# Fitting an antibody to a strand edge and a hydrophobic patch on Thiamine S protein

This site on Thiamine S protein from Methanofollis posed a mixed chemical problem. An exposed strand offered backbone groups and threonine hydroxyls for hydrogen bonding, a hydrophobic patch lay beside it, and glutamates flanked both. The binder, an antibody Fv, had to accommodate all of them.

Target sequence: MECTLHFPREGVTLTYTGAAGDTWETALLSLGVNPDTVIVFANGVPVPQDDEIKIDEAEIISTCSRG

Starting Fv: VH: QVQLVQSGAEVKKPGASVKVSCKASGYTFTDYFMHWVRQAPGQGLEWMGYISPFTGKTSYHQNFKDRVTMTRDTSISTAYMELSRLRSDDTAVYYCARDLLPHITTYIMAIWGQGTTVTVSS VL: DIVMSQSPSSLSASVGDRVTITCKSSQSLDFSVIGKNLLAWYQQKPGKSPKLLIYWASKLESGVPDRFSGSGSGTDFTLTISSLQPEDFATYYCQQTRDGSTFGQGTKLEIK

This is the structural model for those sequences.
Amino acid sequence: MECTLHFPREGVTLTYTGAAGDTWETALLSLGVNPDTVIVFANGVPVPQDDEIKIDEAEIISTCSRG
Amino acid sequence: QVQLVQSGAEVKKPGASVKVSCKASGYTFTDYFMHWVRQAPGQGLEWMGYISPFTGKTSYHQNFKDRVTMTRDTSISTAYMELSRLRSDDTAVYYCARDLLPHITTYIMAIWGQGTTVTVSS
Amino acid sequence: DIVMSQSPSSLSASVGDRVTITCKSSQSLDFSVIGKNLLAWYQQKPGKSPKLLIYWASKLESGVPDRFSGSGSGTDFTLTISSLQPEDFATYYCQQTRDGSTFGQGTKLEIK
């Protein structure tokens, strides 16, 4: 499976490849992203990070400034 | 030991094509993105694009997208870069380079092949 | 493309000197989500392929001597060699990894 990860606030785009059954949390951790600092949007809606990646594109929105 | 071994030097005429191979060993070939970078004589490094060996999908720098094709053969752990419609300013050393992290393209090039010299002259 | 500018284009130094090479990007390389800057440094000796020294601006690659260090953030970055050794004669390149990849033009380090 391959998924393009957009970080719109940061202006960064990365590509993740992984096994079937990999979750959004798995992809975030492989990058060193703290899962608690972001929300995953798939097709414009927020999704749980323990959901399996089944689409080829998502937006990762940082929730920064909360300290 | 992780190793990338490239095909030998090539001499080509303008208008021809060249296909450079890069054989990987010592790691799981399909786990890491492969980049291609060239260096003209006496010049710096120029990123050309990447391929995912897992999916075969590619991303090319705009300067090359009309002339470059990157492929792979997972059965022999080998990546390929083909550059068509060669011109004299394509004379360079061409490198394959493996991305730093598995499963993510970071563009950080941790392991490099030895380079393949391509000379384009009339 | 993000433009990368290195300074100086060349320099000479003696064994044991502290050397700094600077790199400036046309856009910020900060990636706050992982707390890193998307900047790498490479060493290339004549006739050899490049070697990764530092990534994420300051993280030393495995097997690289600790006399090499990287610093900086945003648009301004520095590679430092704390005590120059004869084997450090090379050309050094910075690289942005935020939007595709762009390399600086290189800095040639000559040992006096």
């Amino acid at each position: 499976m391959e998924c393009t990860l957009h970080f719109p606030r940061e202006g960064v785009t990365l590509t993740y490849t992984g096994a079937a059954g990999d979750t959004w949390e798995t992809a975030l951790l492989s990058l060193g992203v703290n899962p608690d600092t972001v929300i995953v949007f798939a097709n414009g809606v927020p999704v749980p990070q323990d959901d399996e990646i089944k689409i080829d594109e998502a937006e990762i929105i940082s929730t920064c400034s909360r300290g | 030991q992780v190793q990338l071994v490239q095909s030998g030097a090539e001499v080509k005429k303008p208008g021809a094509s060249v296909k450079v191979s890069c054989k990987a060993s010592g790691y799981t070939f399909t786990d890491y993105f492969m980049h291609w970078v060239r260096q003209a004589p006496g010049q710096g490094l120029e990123w050309m694009g990447y391929i995912s060996p897992f999916t075969g999908k590619t991303s090319y720098h705009q300067n090359f997208k009309d002339r470059v094709t990157m492929t792979r053969d997972t059965s022999i752990s080998t990546a390929y870069m083909e550059l068509s419609r060669l011109r004299s300013d394509d004379t360079a050393v061409y490198y394959c380079a493996r991305d730093l992290l598995p499963h993510i393209t970071t563009y950080i090039m941790a392991i490099w092949g030895q380079g393949t010299t391509v000379t384009v002259s009339s | 493309d993000i433009v990368m500018s290195q300074s100086p284009s060349s320099l000479s130094a003696s064994v044991g000197d502290r050397v700094t090479i600077t790199c400036k990007s046309s856009q910020s390389l900060d990636f706050s989500v992982i707390g890193k800057n998307l900047l790498a440094w490479y060493q290339q000796k004549p006739g050899k392929s490049p070697k990764l020294l530092i990534y994420w601006a300051s993280k030393l690659e495995s097997g690289v001597p600790d006399r090499f260090s990287g610093s900086g953030s945003g648009t301004d970055f520095t590679l430092t060699i704390s005590s120059l050794q004869p084997e450090d004669f090379a050309t050094y390149y910075c690289q942005q990894t935020r939007d595709g990849s762009t390399f600086g033009q290189g800095t040639k380090l000559e040992i006096k």

Nothing here was measured: the structures and binding effects came from a structure prediction model and are, presumably, fair guesses. H: and L: mark the antibody's heavy and light chains, each numbered sequentially, and unprefixed residues belong to the target.

At the start, H:His103 and H:Thr105 in CDR-H3 paired backbone to backbone with the target strand at Thr17 and Thr15. CDR-H2 lay against Glu2, while CDR-L1 covered Phe7, Glu10, Val12 and Val33.

## The strand edge and the tip of CDR-L1

The first mutant combined H:T105P with L:R98Y and was a large predicted loss. H:Thr105 had paired with Thr15, and L:Arg98 had hydrogen-bonded to the backbone of Glu10, but the mutant could not be placed reliably. Proline lacks an amide hydrogen and may have broken the strand pairing, although the two mutations were not tested separately.

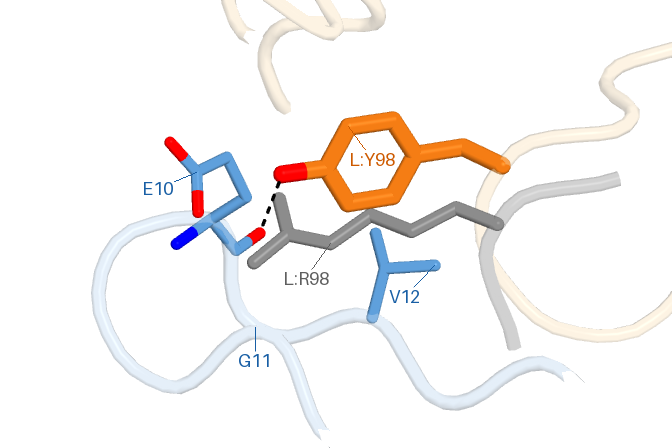
L:R98Y is shown near Glu10, Gly11 and Val12, with the old side chain gray, the new one orange and target residues blue. Each close-up shows one of several predicted models, with close polar atoms joined by dashes; some don't hold up in repeat predictions, and the text doesn't count them.

L:V33E was strongly disfavored by the calculation. L:Val33 had rested against the target's Phe7, Glu10 and Val33, and no dependable pose remained with glutamate. A carboxylate would probably be costly to bury there, especially beside another acid.

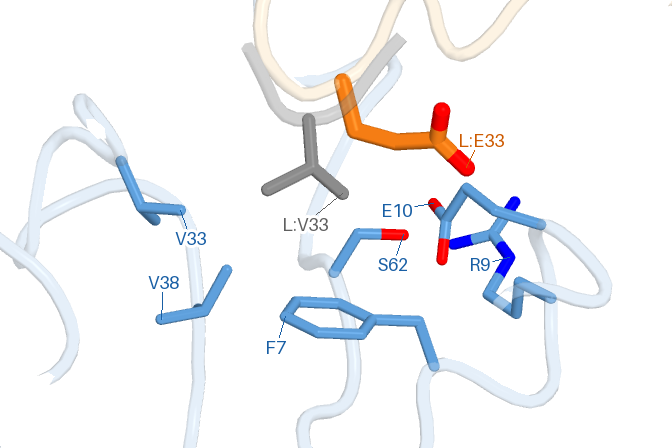
L:V33E is overlaid on the earlier pose, near target Phe7, Glu10 and Val33.

An aromatic ring at the same position, L:V33Y, gave a predicted loss. The binding mode again became uncertain, so it is only an inference that tyrosine was too bulky for the space valine had filled.

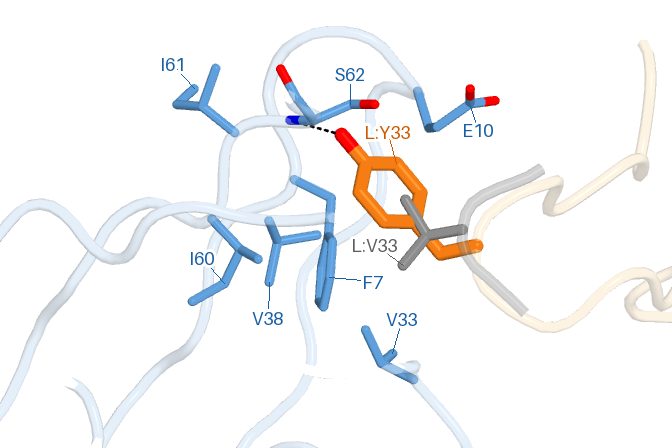
L:V33Y is shown with target Phe7, Glu10, Val33 and Ser62.

## CDR-H2 and the hydrophobic face of CDR-L1

H:F54Q left the prediction essentially unchanged, and the incumbent stayed. H:Phe54 had only grazed Met1, Thr17 and Gly18, whereas glutamine hydrogen-bonded to the Gly18 backbone. The exchange of marginal packing for a polar contact was apparently an even one.

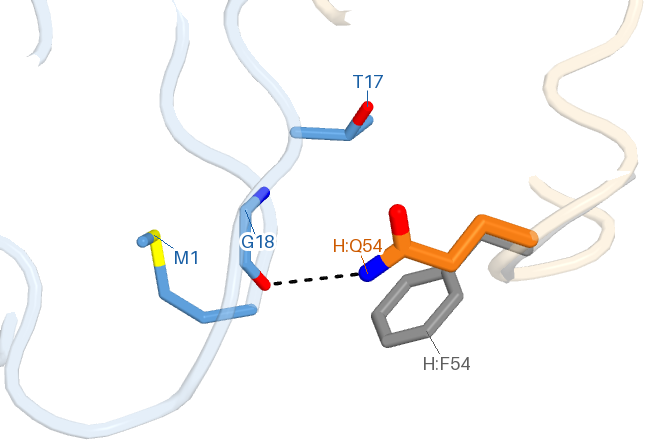
H:F54Q is shown beside Met1, Thr17 and Gly18.

The calculation disfavored L:F31T. Phenylalanine had spanned Phe7, Glu10 and Val12, but threonine reached only Glu10. The loop gained backbone hydrogen bonds to Glu10, while L:Val33 and L:Ile34 lost the target's Val33 and L:Leu38 lost Val12. The ring therefore seemed to help seat its neighbors on the patch.

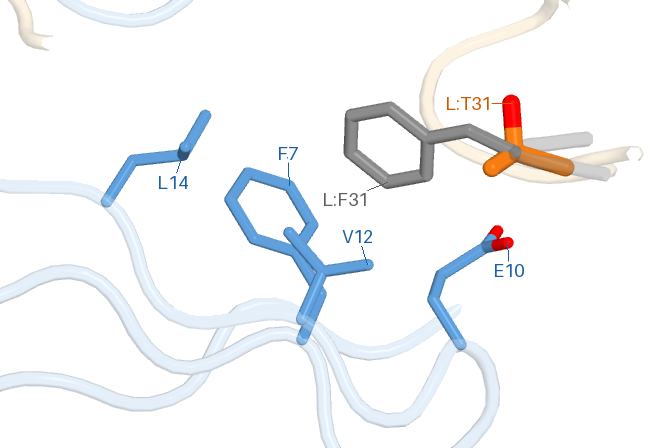
L:F31T is shown with Phe7, Glu10, Val12 and Leu14.

L:I34K brought a large predicted loss. Isoleucine had packed against the target's Val33, and the lysine mutant had no trustworthy placement. The likely cost was bringing a charge onto a nonpolar surface.

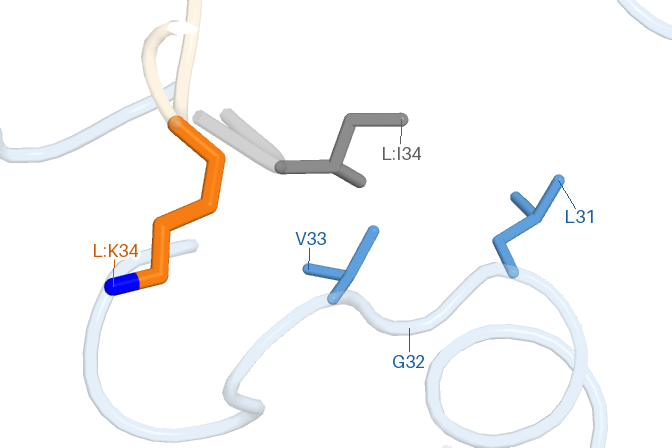
L:I34K is overlaid on the earlier pose, beside target Leu31, Gly32 and Val33.

Back in CDR-H2, H:S52Y was heavily disfavored. Serine had made only glancing contact with Glu2 and Thr17, yet the model found no convincing complex with tyrosine. A lightly engaged residue can still occupy a cramped spot, as this one probably did.

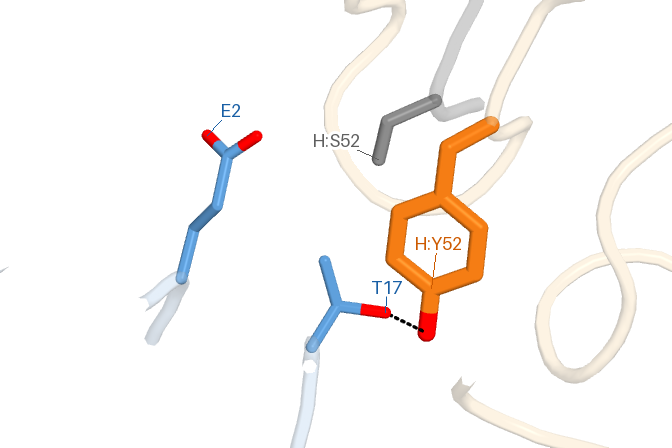
H:S52Y is shown next to Glu2 and Thr17.

## Around Val12, Leu14 and Phe7

The double mutant L:L38I with L:K59T was a predicted gain and became the incumbent. L:Leu38 had packed against Val12, which isoleucine merely brushed, and L:59 in CDR-L2 had no lasting target contact with either side chain. Nearby, L:Phe31 gained Leu14 and L:Ile34 gained Leu31, while L:Val33 lost Glu10. CDR-L1 may have settled better onto the patch, but neither mutation could be credited alone.

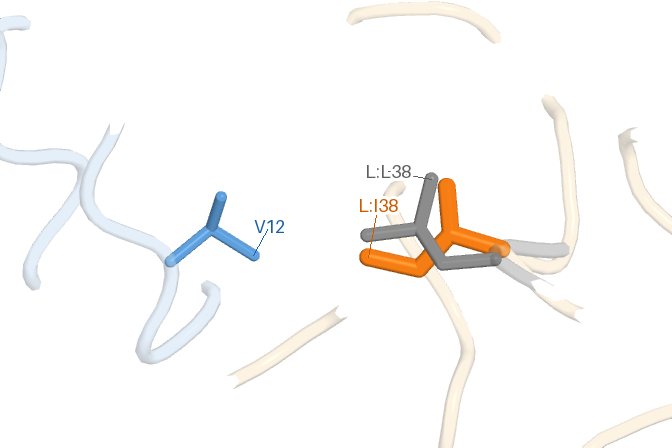
L:L38I is shown with Val12.

On that background, H:Y107A was disfavored. This CDR-H3 tyrosine had skimmed Thr13 and Leu14. Alanine made no consistent contact, and H:Ile104 lost its packing against Tyr16, suggesting that the ring helped support the loop.

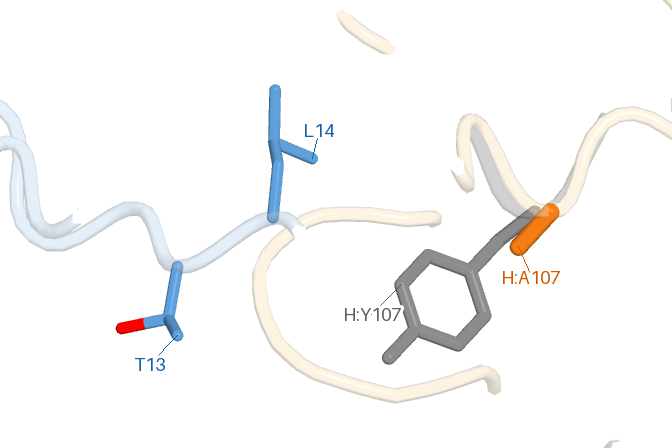
H:Y107A is shown near Thr13 and Leu14.

L:V33P was favored by the calculation and carried forward. In the incumbent, valine had touched the target's Phe7, Val33, Val38 and Ser62; proline lay against Phe7, Glu10 and Val33. H:Leu101 also picked up Leu31, although L:Phe31 lost Leu14 and L:Arg98 lost Gly11. Proline is compact and nonpolar like valine, and its restricted backbone may have steadied the loop.

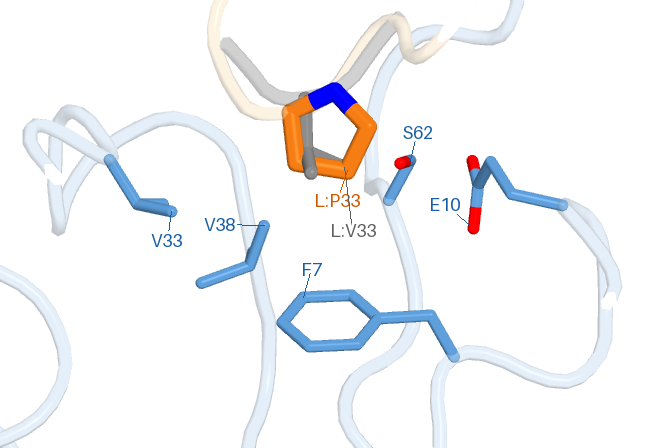
L:V33P is shown among target Phe7, Glu10, Val33, Val38 and Ser62.

## The Glu2 and Thr17 corner and the light-chain loops

H:F54N produced a predicted gain and joined the incumbent. Phenylalanine had by then been packing against Gly18. Asparagine hydrogen-bonded to Thr17 and the Gly18 backbone, and H:Ser52 gained a hydrogen bond to Glu2. Glutamine had also reached Gly18, without benefit, so the shorter amide's fit to Thr17 may have mattered, though the backgrounds differed.

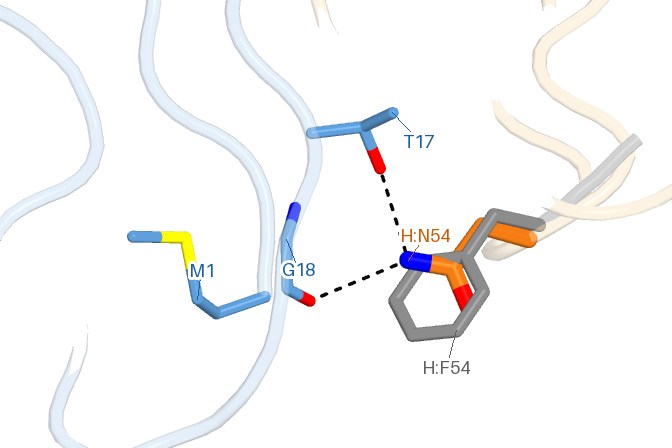
H:F54N is shown beside Met1, Thr17 and Gly18.

In CDR-L2, L:W56Y came out as a predicted loss. Tryptophan had just reached Leu31, tyrosine made no stable contact, and H:Ile104 lost Ser30. The larger ring perhaps buttressed CDR-H3 against the target helix.

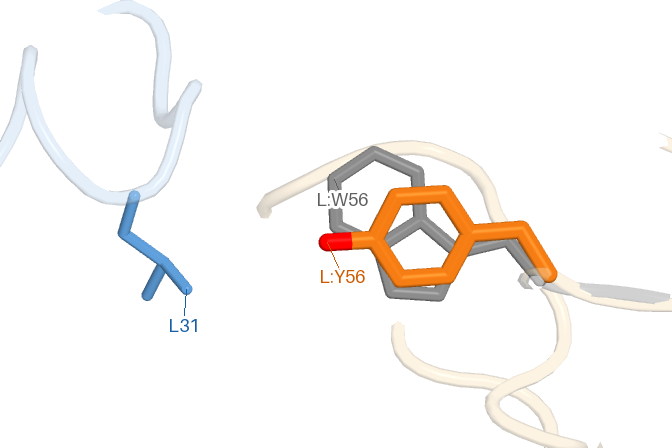
L:W56Y is shown with Leu31.

H:S52D was disfavored by the calculation. Serine had hydrogen-bonded to Glu2, whereas aspartate put a negative charge beside it, and H:Thr55 lost its packing there. Repulsion plausibly outweighed the aspartate's new hydrogen bond to Thr17.

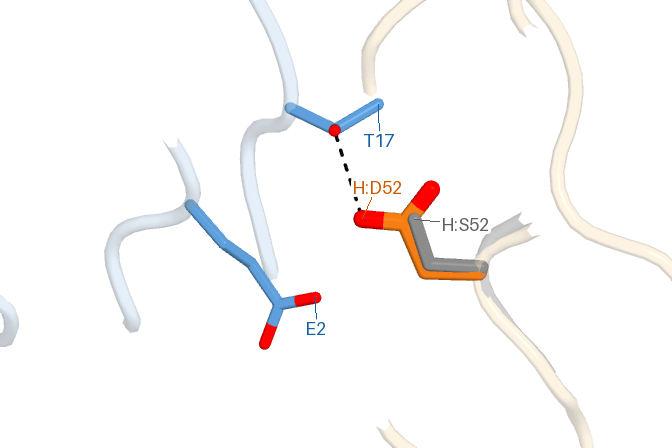
H:S52D is shown near Glu2 and Thr17.

The calculation was indifferent to L:R98T, which was not kept. Arginine's bond to the Glu10 backbone gave way to packing against Val12 and backbone pairing with Thr13. L:Asp99 also reached Thr13, and H:Lys57 bonded to Thr4. The added contacts yielded no net predicted benefit.

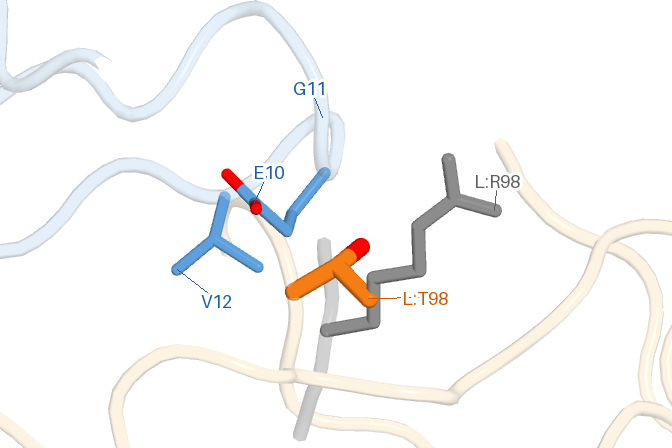
L:R98T is shown with Glu10, Gly11 and Val12.

With H:S52L, the predicted loss was large. Leucine packed against Thr17 but gave up the hydrogen bond to Glu2. Although H:Lys57 formed a salt bridge with Glu2, H:Phe33 lost Thr17, H:Asn54 lost its bond to Gly18, and H:Ile104 lost Ser30. As with tyrosine, bulk here probably displaced the neighbors.

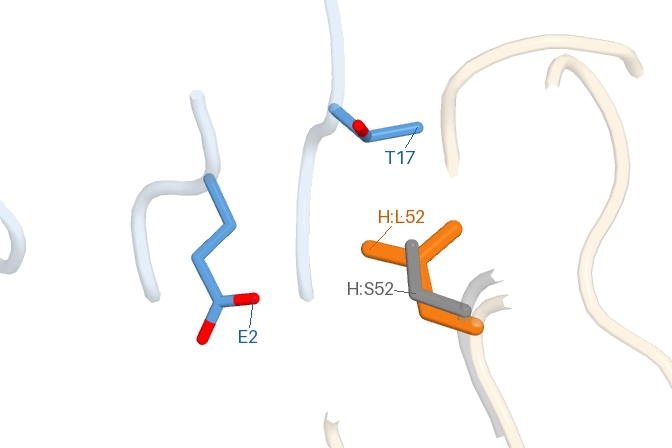
H:S52L is shown next to Glu2 and Thr17.

L:P33H was strongly disfavored. Histidine kept proline's partners, added Ser62 and hydrogen-bonded to Glu10, while H:Tyr107 lost Leu14. These contacts did not explain so large a drop, though a preference for compact, nonpolar residues would fit every variant tried here.

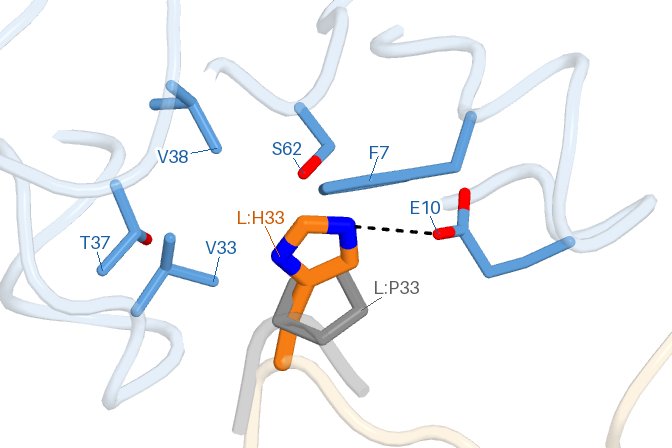
L:P33H is shown among target Phe7, Glu10, Val33 and Ser62.

## The whole interface

The best design carried H:F54N, L:V33P, L:L38I and L:K59T. It was a large predicted gain over the start, and its interface was modelled with confidence.

Final Fv: VH: QVQLVQSGAEVKKPGASVKVSCKASGYTFTDYFMHWVRQAPGQGLEWMGYISPNTGKTSYHQNFKDRVTMTRDTSISTAYMELSRLRSDDTAVYYCARDLLPHITTYIMAIWGQGTTVTVSS VL: DIVMSQSPSSLSASVGDRVTITCKSSQSLDFSPIGKNILAWYQQKPGKSPKLLIYWASTLESGVPDRFSGSGSGTDFTLTISSLQPEDFATYYCQQTRDGSTFGQGTKLEIK

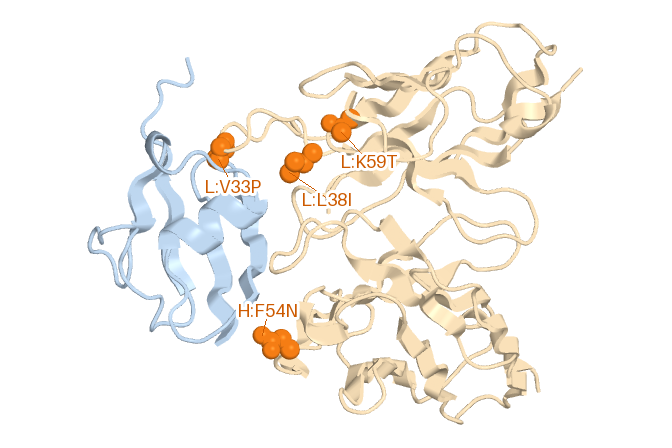
The final complex is shown with the target pale blue, the binder pale orange and the side chains that differ from the start as orange spheres.

The predictions favored a binder that paired with the Thr15 to Thr17 strand through the backbones of H:His103 and H:Thr105, with H:Ile104 against Leu14 and the helix. Over the hydrophobic patch, they favored an aromatic ring at L:31, a compact nonpolar residue at L:33, preferably proline, and an aliphatic one at L:34. Near Glu2, Thr17 and Gly18, they preferred short, neutral hydrogen-bonding side chains: serine at H:52 and asparagine at H:54.

The changes to avoid, by the same predictions, were charge on the hydrophobic patch, bulky rings at L:33, bulk or an acid at H:52, and possibly proline within the strand pairing. Shrinking H:Tyr107 or L:Trp56 was also disfavored, however lightly those rings touched the target.